# Shaping a minibinder against YoeB

The target is the putative mRNA interferase YoeB from Leptotrichia trevisanii. Its binding site spans strands, a helix and several loops, and faces a 68-residue minibinder.

Target sequence: MNINWNNKAWKEYVEWQSKDKKIVKKINEIIKDIQRNGNEGLNKSETLRHGLSGYWSRRITDRHRFIYKLTENEIVIIACANHYK

Starting binder: DNNGAFLSVEELRRIFREQVRYLTPEERAKAERVFNRIIARAKSEEEVQSKLLDLVLMLYDFLSAREQ

Co-folded model of the target and the binder:
């Protein structure tokens, strides 16, 4: 299964490498779980509403979410940090 | 391959228009001011996309939280 990073999400992921490696580890665990179990993994994914149907969320921390779309052949990652501003 | 245009500026504008329909007039005015500021101040289409996505995700969280 391919992993496809939106530019914003990739920049967030790279920034986590220097900011907090525990977050990187959690993101990596989420990706592996999605590759293995799809949306029905141990940390149950929640579908988004309000114009974002077809996208899913998993919790990284209380503040940060992993937002993605799952197709038959790839995980399309659109965010992995809570950027508010 | 560029069919990874995950959420284009055009799509984000459509999502934003849908989201504001669920806001009160005061909330909508605030959200529209943020939207307009992003359009006016962003230095590239990539920055517009990135900041609109942040706005859309923030509104999603706001709308979801109010579903008490």
């Amino acid at each position: 299964m391919n992993i496809n990073w939106n530019n914003k999400a990739w920049k967030e992921y790279v920034e986590w490498q220097s900011k907090d490696k525990k977050i990187v580890k959690k993101i990596n665990e989420i990706i592996k779980d999605i590759q293995r179990n799809g949306n029905e993994g141990l940390n149950k994914s929640e579908t988004l509403r309000h114009g974002l149907s077809g996208y899913w969320s998993r919790r990284i921390t209380d503040r940060h979410r992993f937002i993605y779309k799952l197709t038959e052949n790839e995980i399309v990652i659109i965010a992995c940090a809570n950027h508010y501003k | 391959d560029n069919n990874g245009a995950f959420l284009s500026v055009e799509e984000l504008r459509r999502i934003f228009r849908e989201q504001v329909r669920y806001l009160t007039p005061e909330e909508r005015a605030k959200a529209e001011r943020v939207f307009n500021r992003i359009i006016a101040r962003a230095k590239s289409e990539e920055e517009v996309q990135s900041k609109l996505l942040d706005l859309v995700l923030m509104l999603y969280d706001f709308l979801s939280a109010r579903e008490q």

Every structure and outcome here is computed, and none rests on a binding measurement. Each candidate changes the baseline, meaning the best binder so far, and is compared with it.

## Helix 3 and neighbouring helix 1

How would you characterise the effect of Q49T/E67T on binding?

Prediction: Neutral, so the baseline stands. Binder E67 gives up a salt bridge with target R49 and a hydrogen bond to target H50, leaving threonine just brushing both. Position 49 loses only a faint contact with target N6. The salt bridge appears dispensable here.

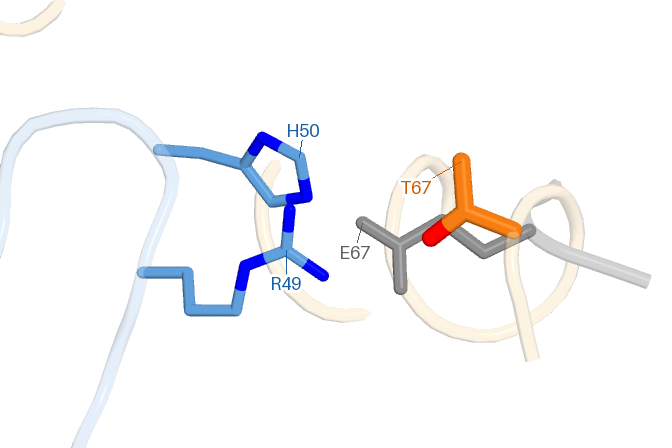
E67T near target R49 and H50, with the old side chain gray, the new one orange and target residues blue. Dashes in these pictures mark polar contacts in a single prediction; a bond that most other predictions lack is treated as absent in the text.

Would you keep E46K/L57E/S64A or drop it?

Prediction: Drop it; binding suffers, and the model cannot place the binder reliably. In the baseline, binder L57 rests against target I67, while binder E46 and S64 hardly reach the target. Putting a charge against a hydrophobic side chain is a plausible cost, though these changes are not tested separately.

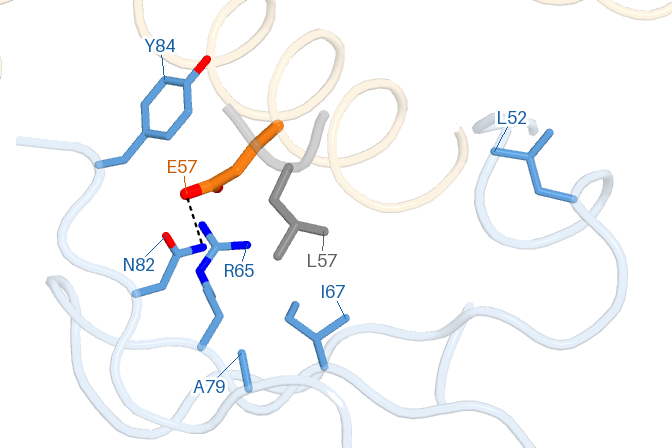
L57E with target L52, R65, I67, A79, N82 and Y84.

What is the binding consequence of S50A/L53Y/D54K?

Prediction: Decline. No dependable binding arrangement emerges. Binder L53 originally lies against target K8 and I78, and binder D54 pairs with K8, which binder S50 only grazes. Lysine at 54 would turn that attraction into repulsion, and tyrosine adds bulk and a hydroxyl next door. Either could contribute.

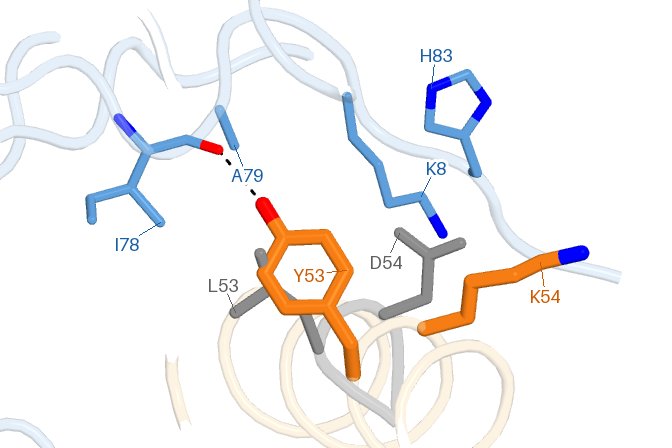
L53Y and D54K with target K8, I78, A79 and H83.

Does I15N/E46L/E67L sacrifice predicted binding strength?

Prediction: Yes, and the binder's position becomes uncertain. The changes remove binder I15, which sits on target G51, and E67, which bonds to target R49 and H50, along with the marginal binder E46. Since losing E67 was tolerated earlier, suspicion leans toward polar asparagine at 15, although the new leucines may also matter.

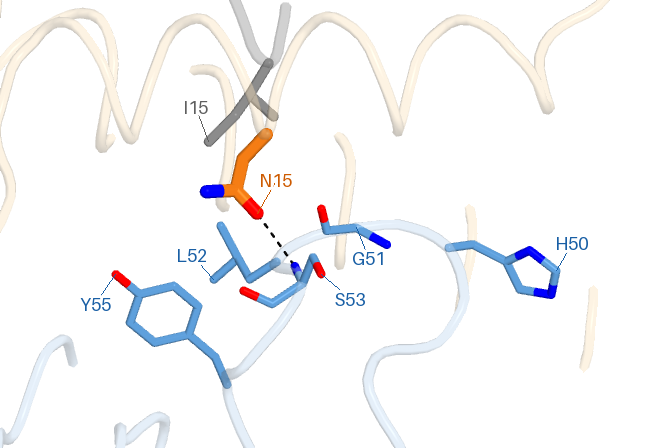
I15N with target H50, G51, L52, S53 and Y55.

How would you characterise the effect of D54N/L63Q?

Prediction: Unfavourable, with no trustworthy model of the complex. Asparagine keeps the shape of binder D54 but lacks the charge for a salt bridge with target K8. Glutamine puts a polar group where binder L63 leans on target H50. Either the ion pair or the nonpolar contact may be needed.

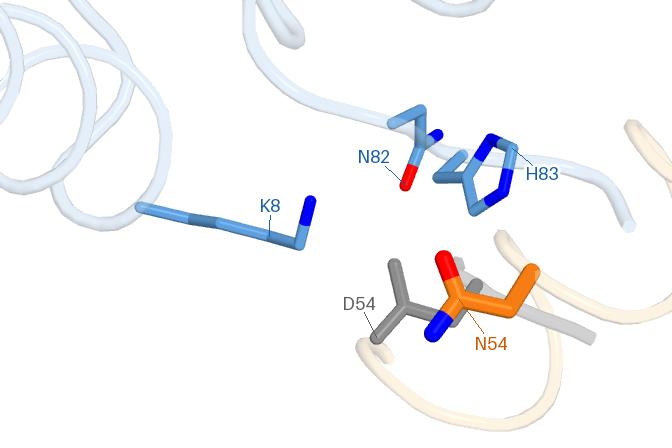
D54N with target K8, N82 and H83.

## The binder's N-terminal loop and the target's H50 loop

Would you keep F6Y/M58L or drop it?

Prediction: Either way; binding hardly shifts, and the baseline stays. Binder F6 lies across target N4, W5, N6, V76 and I78. Of that packing, tyrosine retains only V76, but it keeps the backbone hydrogen bond to target Y55 and adds one to target E74. Binder L58 also meets target Y84 more closely than methionine does. Gains and losses may cancel.

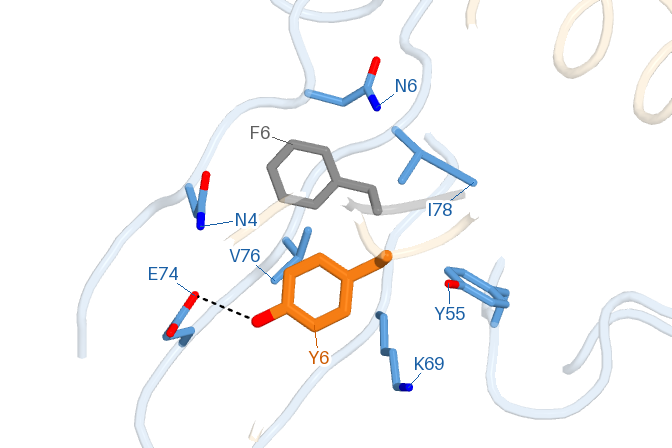
F6Y with target N4, N6, Y55, K69, E74, V76 and I78.

What verdict describes the binding consequence of F6L/Y60F/S64N?

Prediction: None, and the baseline is retained. Leucine at 6 makes only glancing contacts. Binder Y60 covers target L48, R49, H50 and L52, whereas phenylalanine keeps just L48, and binder N64 scarcely reaches target E46. Binder Y22 gains contact with H50 as Q19 loses its hydrogen bond there. Neither original ring's broad footprint seems essential.

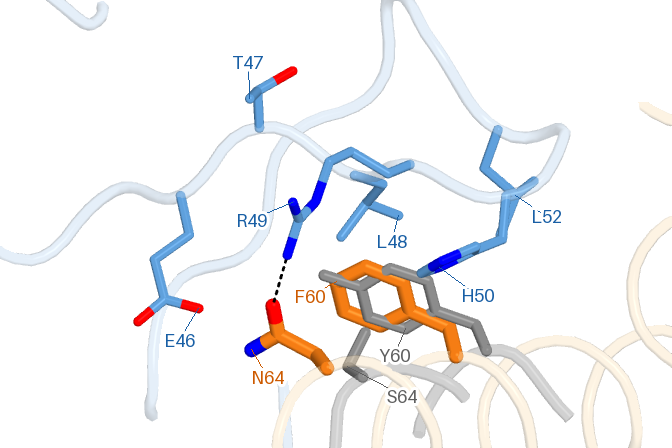
Y60F and S64N with target E46, T47, L48, R49, H50 and L52.

Does D1S/G4V/Y60N sacrifice predicted binding strength?

Prediction: No, strength improves greatly, and this becomes the baseline. Binder N60 trades the ring's broad coverage for a hydrogen bond to the backbone of target R49 while still touching target L52. A compact amide may suit a loop with available backbone groups.

Binder S1 stays free and V4 skims target Y55 and K69, while binder A5 and E46 gain packing against target V76 and N7 respectively. The credit belongs to the combination.

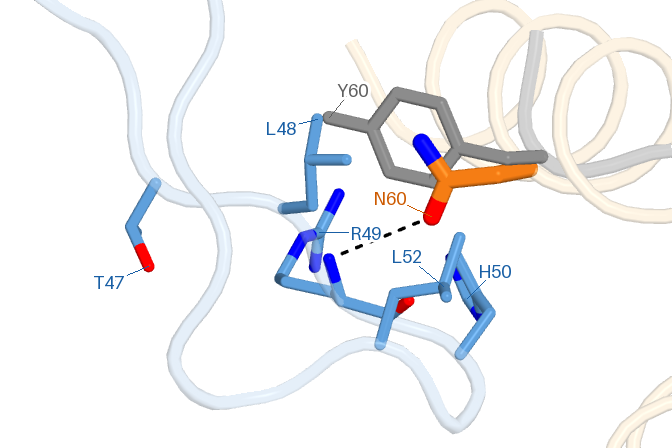
Y60N with target T47, L48, R49, H50 and L52.

How would you characterise the effect of L7F/L53Q/D61G?

Prediction: Neutral, leaving the baseline in place. Binder F7 extends leucine's contact with target Y55 to L52. Binder Q53 swaps packing against target I78 for a hydrogen bond to its backbone, and G61 gives up a faint touch on target H83. New contacts with target K8 and Y84 may offset those lost with W5 and N7.

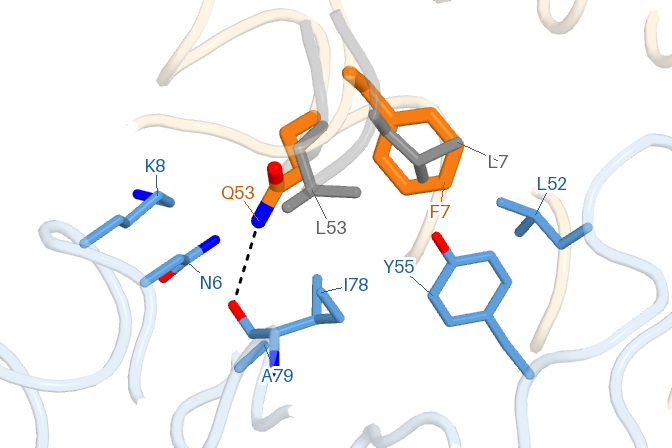
L53Q and L7F with target N6, K8, L52, Y55, I78 and A79.

Would you keep A5G/N60Y/S64K or drop it?

Prediction: Drop it; binding suffers. Tyrosine at 60 recovers its broad coverage but forfeits the hydrogen bond to the backbone of target R49. Binder G5 loses alanine's packing on target V76 and its backbone bond to target Y55. Binder K64 gains a salt bridge with target E46, though close to the target's positive R65. The result fits a preference for N60 without isolating it.

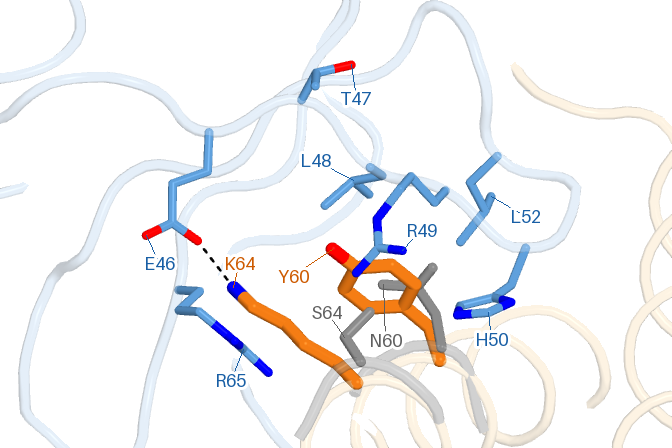
N60Y and S64K with target E46, T47, L48, R49, H50, L52 and R65.

What is the binding consequence of F6N/N60L/L63Y?

Prediction: Decline. The binder shifts, and its new asparagine at 6 bonds to the backbone of target N7 in place of phenylalanine's packing. Binder L60 touches target L48 and L52, but its side chain cannot hydrogen-bond to R49. Binder Y63 stays on target H50. New contacts with target W5 apparently do not offset these losses and those at target V76, G51 and the H50 backbone.

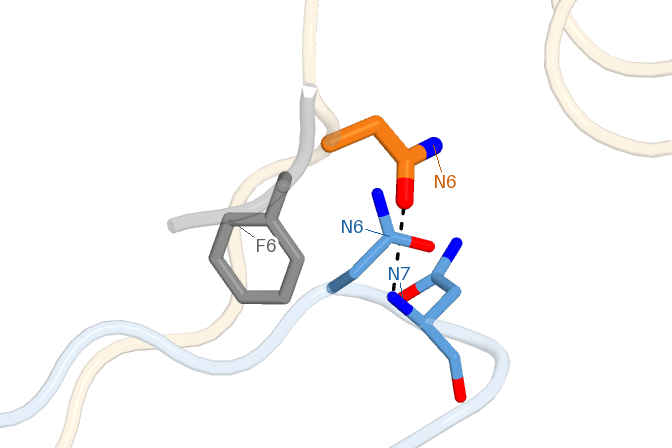
F6N with target N6 and N7, the old binder laid onto the new pose.

## Along helix 3, from target K8 to R49

Does D54E/N60S/L63V sacrifice predicted binding strength?

Prediction: Yes, severely. Binder E54 keeps the salt bridge with target K8, remains near the like-charged target E12, and now reaches target H83 and Y84. Binder S60 retains the bond to the target R49 backbone but loses L52, and V63 still meets target H50. Some N-terminal loop packing also goes. The contacts do not explain so large a drop, but the backbone bond alone is evidently no guarantee.

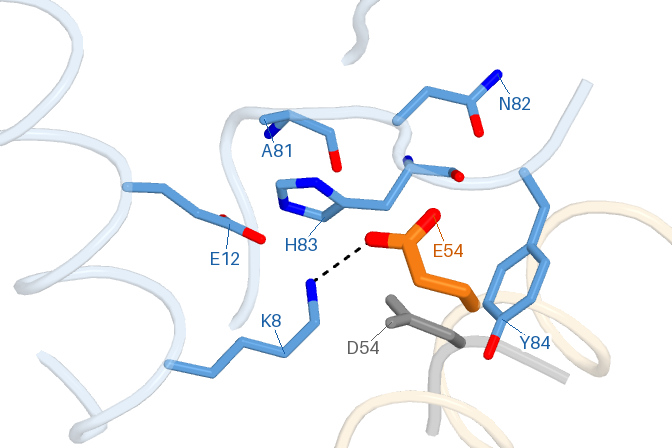
D54E with target K8, E12, A81, N82, H83 and Y84.

How would you characterise the effect of L53F/E67K?

Prediction: Strongly unfavourable. Binder F53 rests on target I78 as leucine does, while K67 loses the salt bridge with target R49 and only grazes H50. Threonine at 67 was tolerated earlier, so a positive charge near R49 may cost more than simply losing the pair. A poor fit of the ring remains possible too.

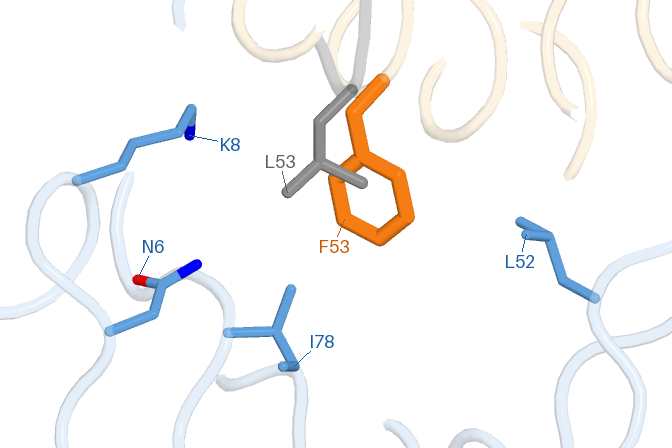
L53F with target N6, K8, L52 and I78.

Would you keep F6M/M58Y/S64K or drop it?

Prediction: Keep it; binding improves, making this the baseline. Binder K64 replaces serine's faint contacts with a salt bridge to target E46, and Y58 takes over from methionine against target Y84. Binder M6 retains packing only on target N6, while binder I15 and N60 gain target L52 and L48 respectively. The ion pair and aromatic contact may help, but K64 also appeared in a weaker candidate, so it does not ensure a gain.

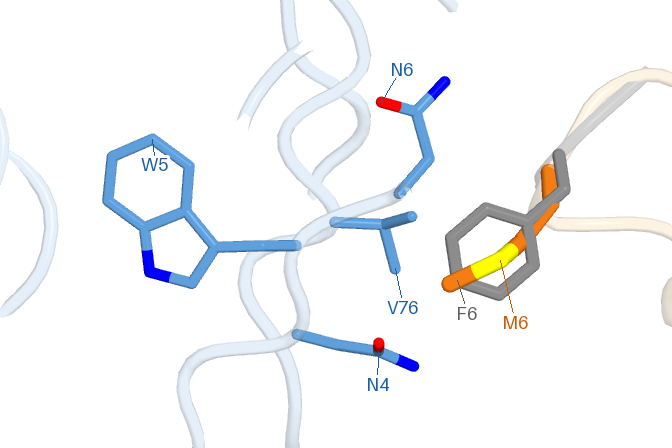
F6M with target N4, W5, N6 and V76.

What verdict describes the binding consequence of A5G/L53F?

Prediction: Improvement, and both changes join the baseline. Binder F53 now spans target Y55, I67 and I78, where leucine meets K8 and I78. Binder G5 gives up target V76 but keeps its backbone bond to Y55. Binder N2 gains hydrogen bonds to target N4, W5 and N7, although Q19 leaves target H50.

Glycine's flexibility may let the loop settle while the ring fills a hydrophobic patch. Each change appeared earlier in a weaker candidate, so context seems to matter.

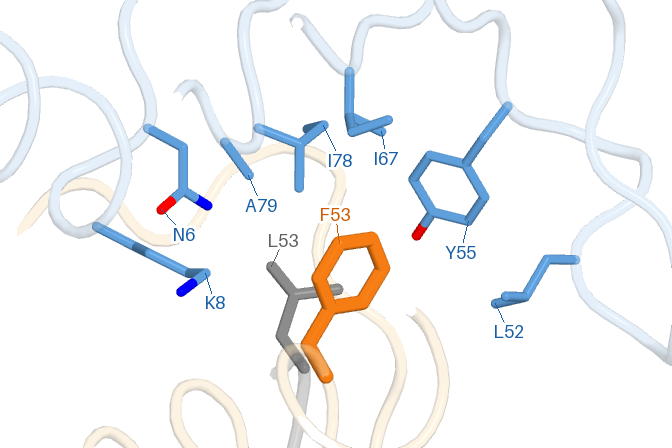
L53F with target N6, K8, L52, Y55, I67, I78 and A79.

Does M6V/K64R sacrifice predicted binding strength?

Prediction: Yes, by a wide margin. Binder R64 keeps the salt bridge with target E46 but now lies against target R49 and near R65, both positive. Valine at 6 touches the target only lightly, as methionine does, yet binder N3 and V4 lose their hydrogen bonds to target N6. Repulsion, a loop disturbed by the branched side chain, or both could be responsible.

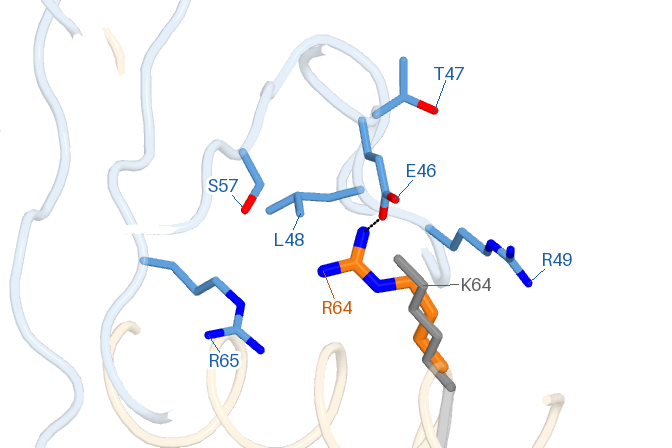
K64R with target E46, T47, L48, R49, S57 and R65.

## What the target wants from a binder

The best design carries D1S/G4V/A5G/F6M/L53F/M58Y/Y60N/S64K. It is predicted to bind far better than the starting binder, with a confidently modelled interface.

Final binder: SNNVGMLSVEELRRIFREQVRYLTPEERAKAERVFNRIIARAKSEEEVQSKLFDLVLYLNDFLKAREQ

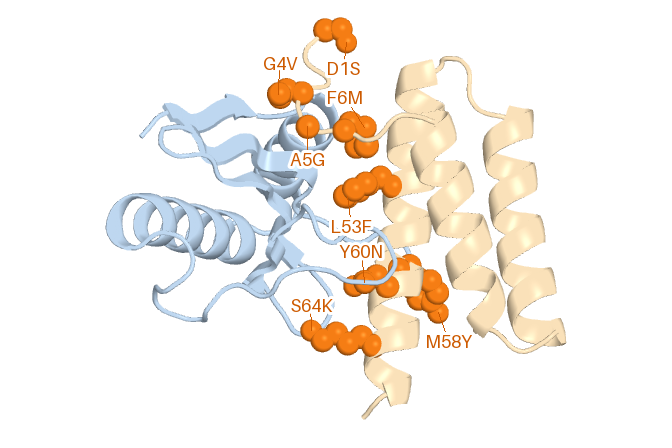
The whole final complex, with the target pale blue, the binder pale orange and side chains that differ from the start as orange spheres.

Because changes come in groups, preferences at single positions remain inferences. The predictions favor a largely hydrophobic centre on helix 3, with binder F53 against target Y55, I67 and I78, V56 against target L52, and L57 against target I67. Around it, binder I15 covers target G51, L63 meets target H50, and Y58 lies against target Y84 and K85.

At binder position 60, they favor asparagine, which both bonds to the target R49 backbone and touches the neighbouring leucines. The favored charges are binder D54 facing target K8 and binder K64 facing target E46. Binder E67 pairs with target R49, though threonine is tolerated there. In the binder's N-terminal loop, hydrogen bonds from residues 2 to 5 to target N4 through N7 and Y55 seem to matter more than a ring at 6.

The predictions argue against lysine at binder 54 or 67, a charge at 57, and a polar residue at 15. Even conservative changes such as D54E, N60S, M6V and K64R call for caution, since each belongs to a candidate predicted to bind far worse.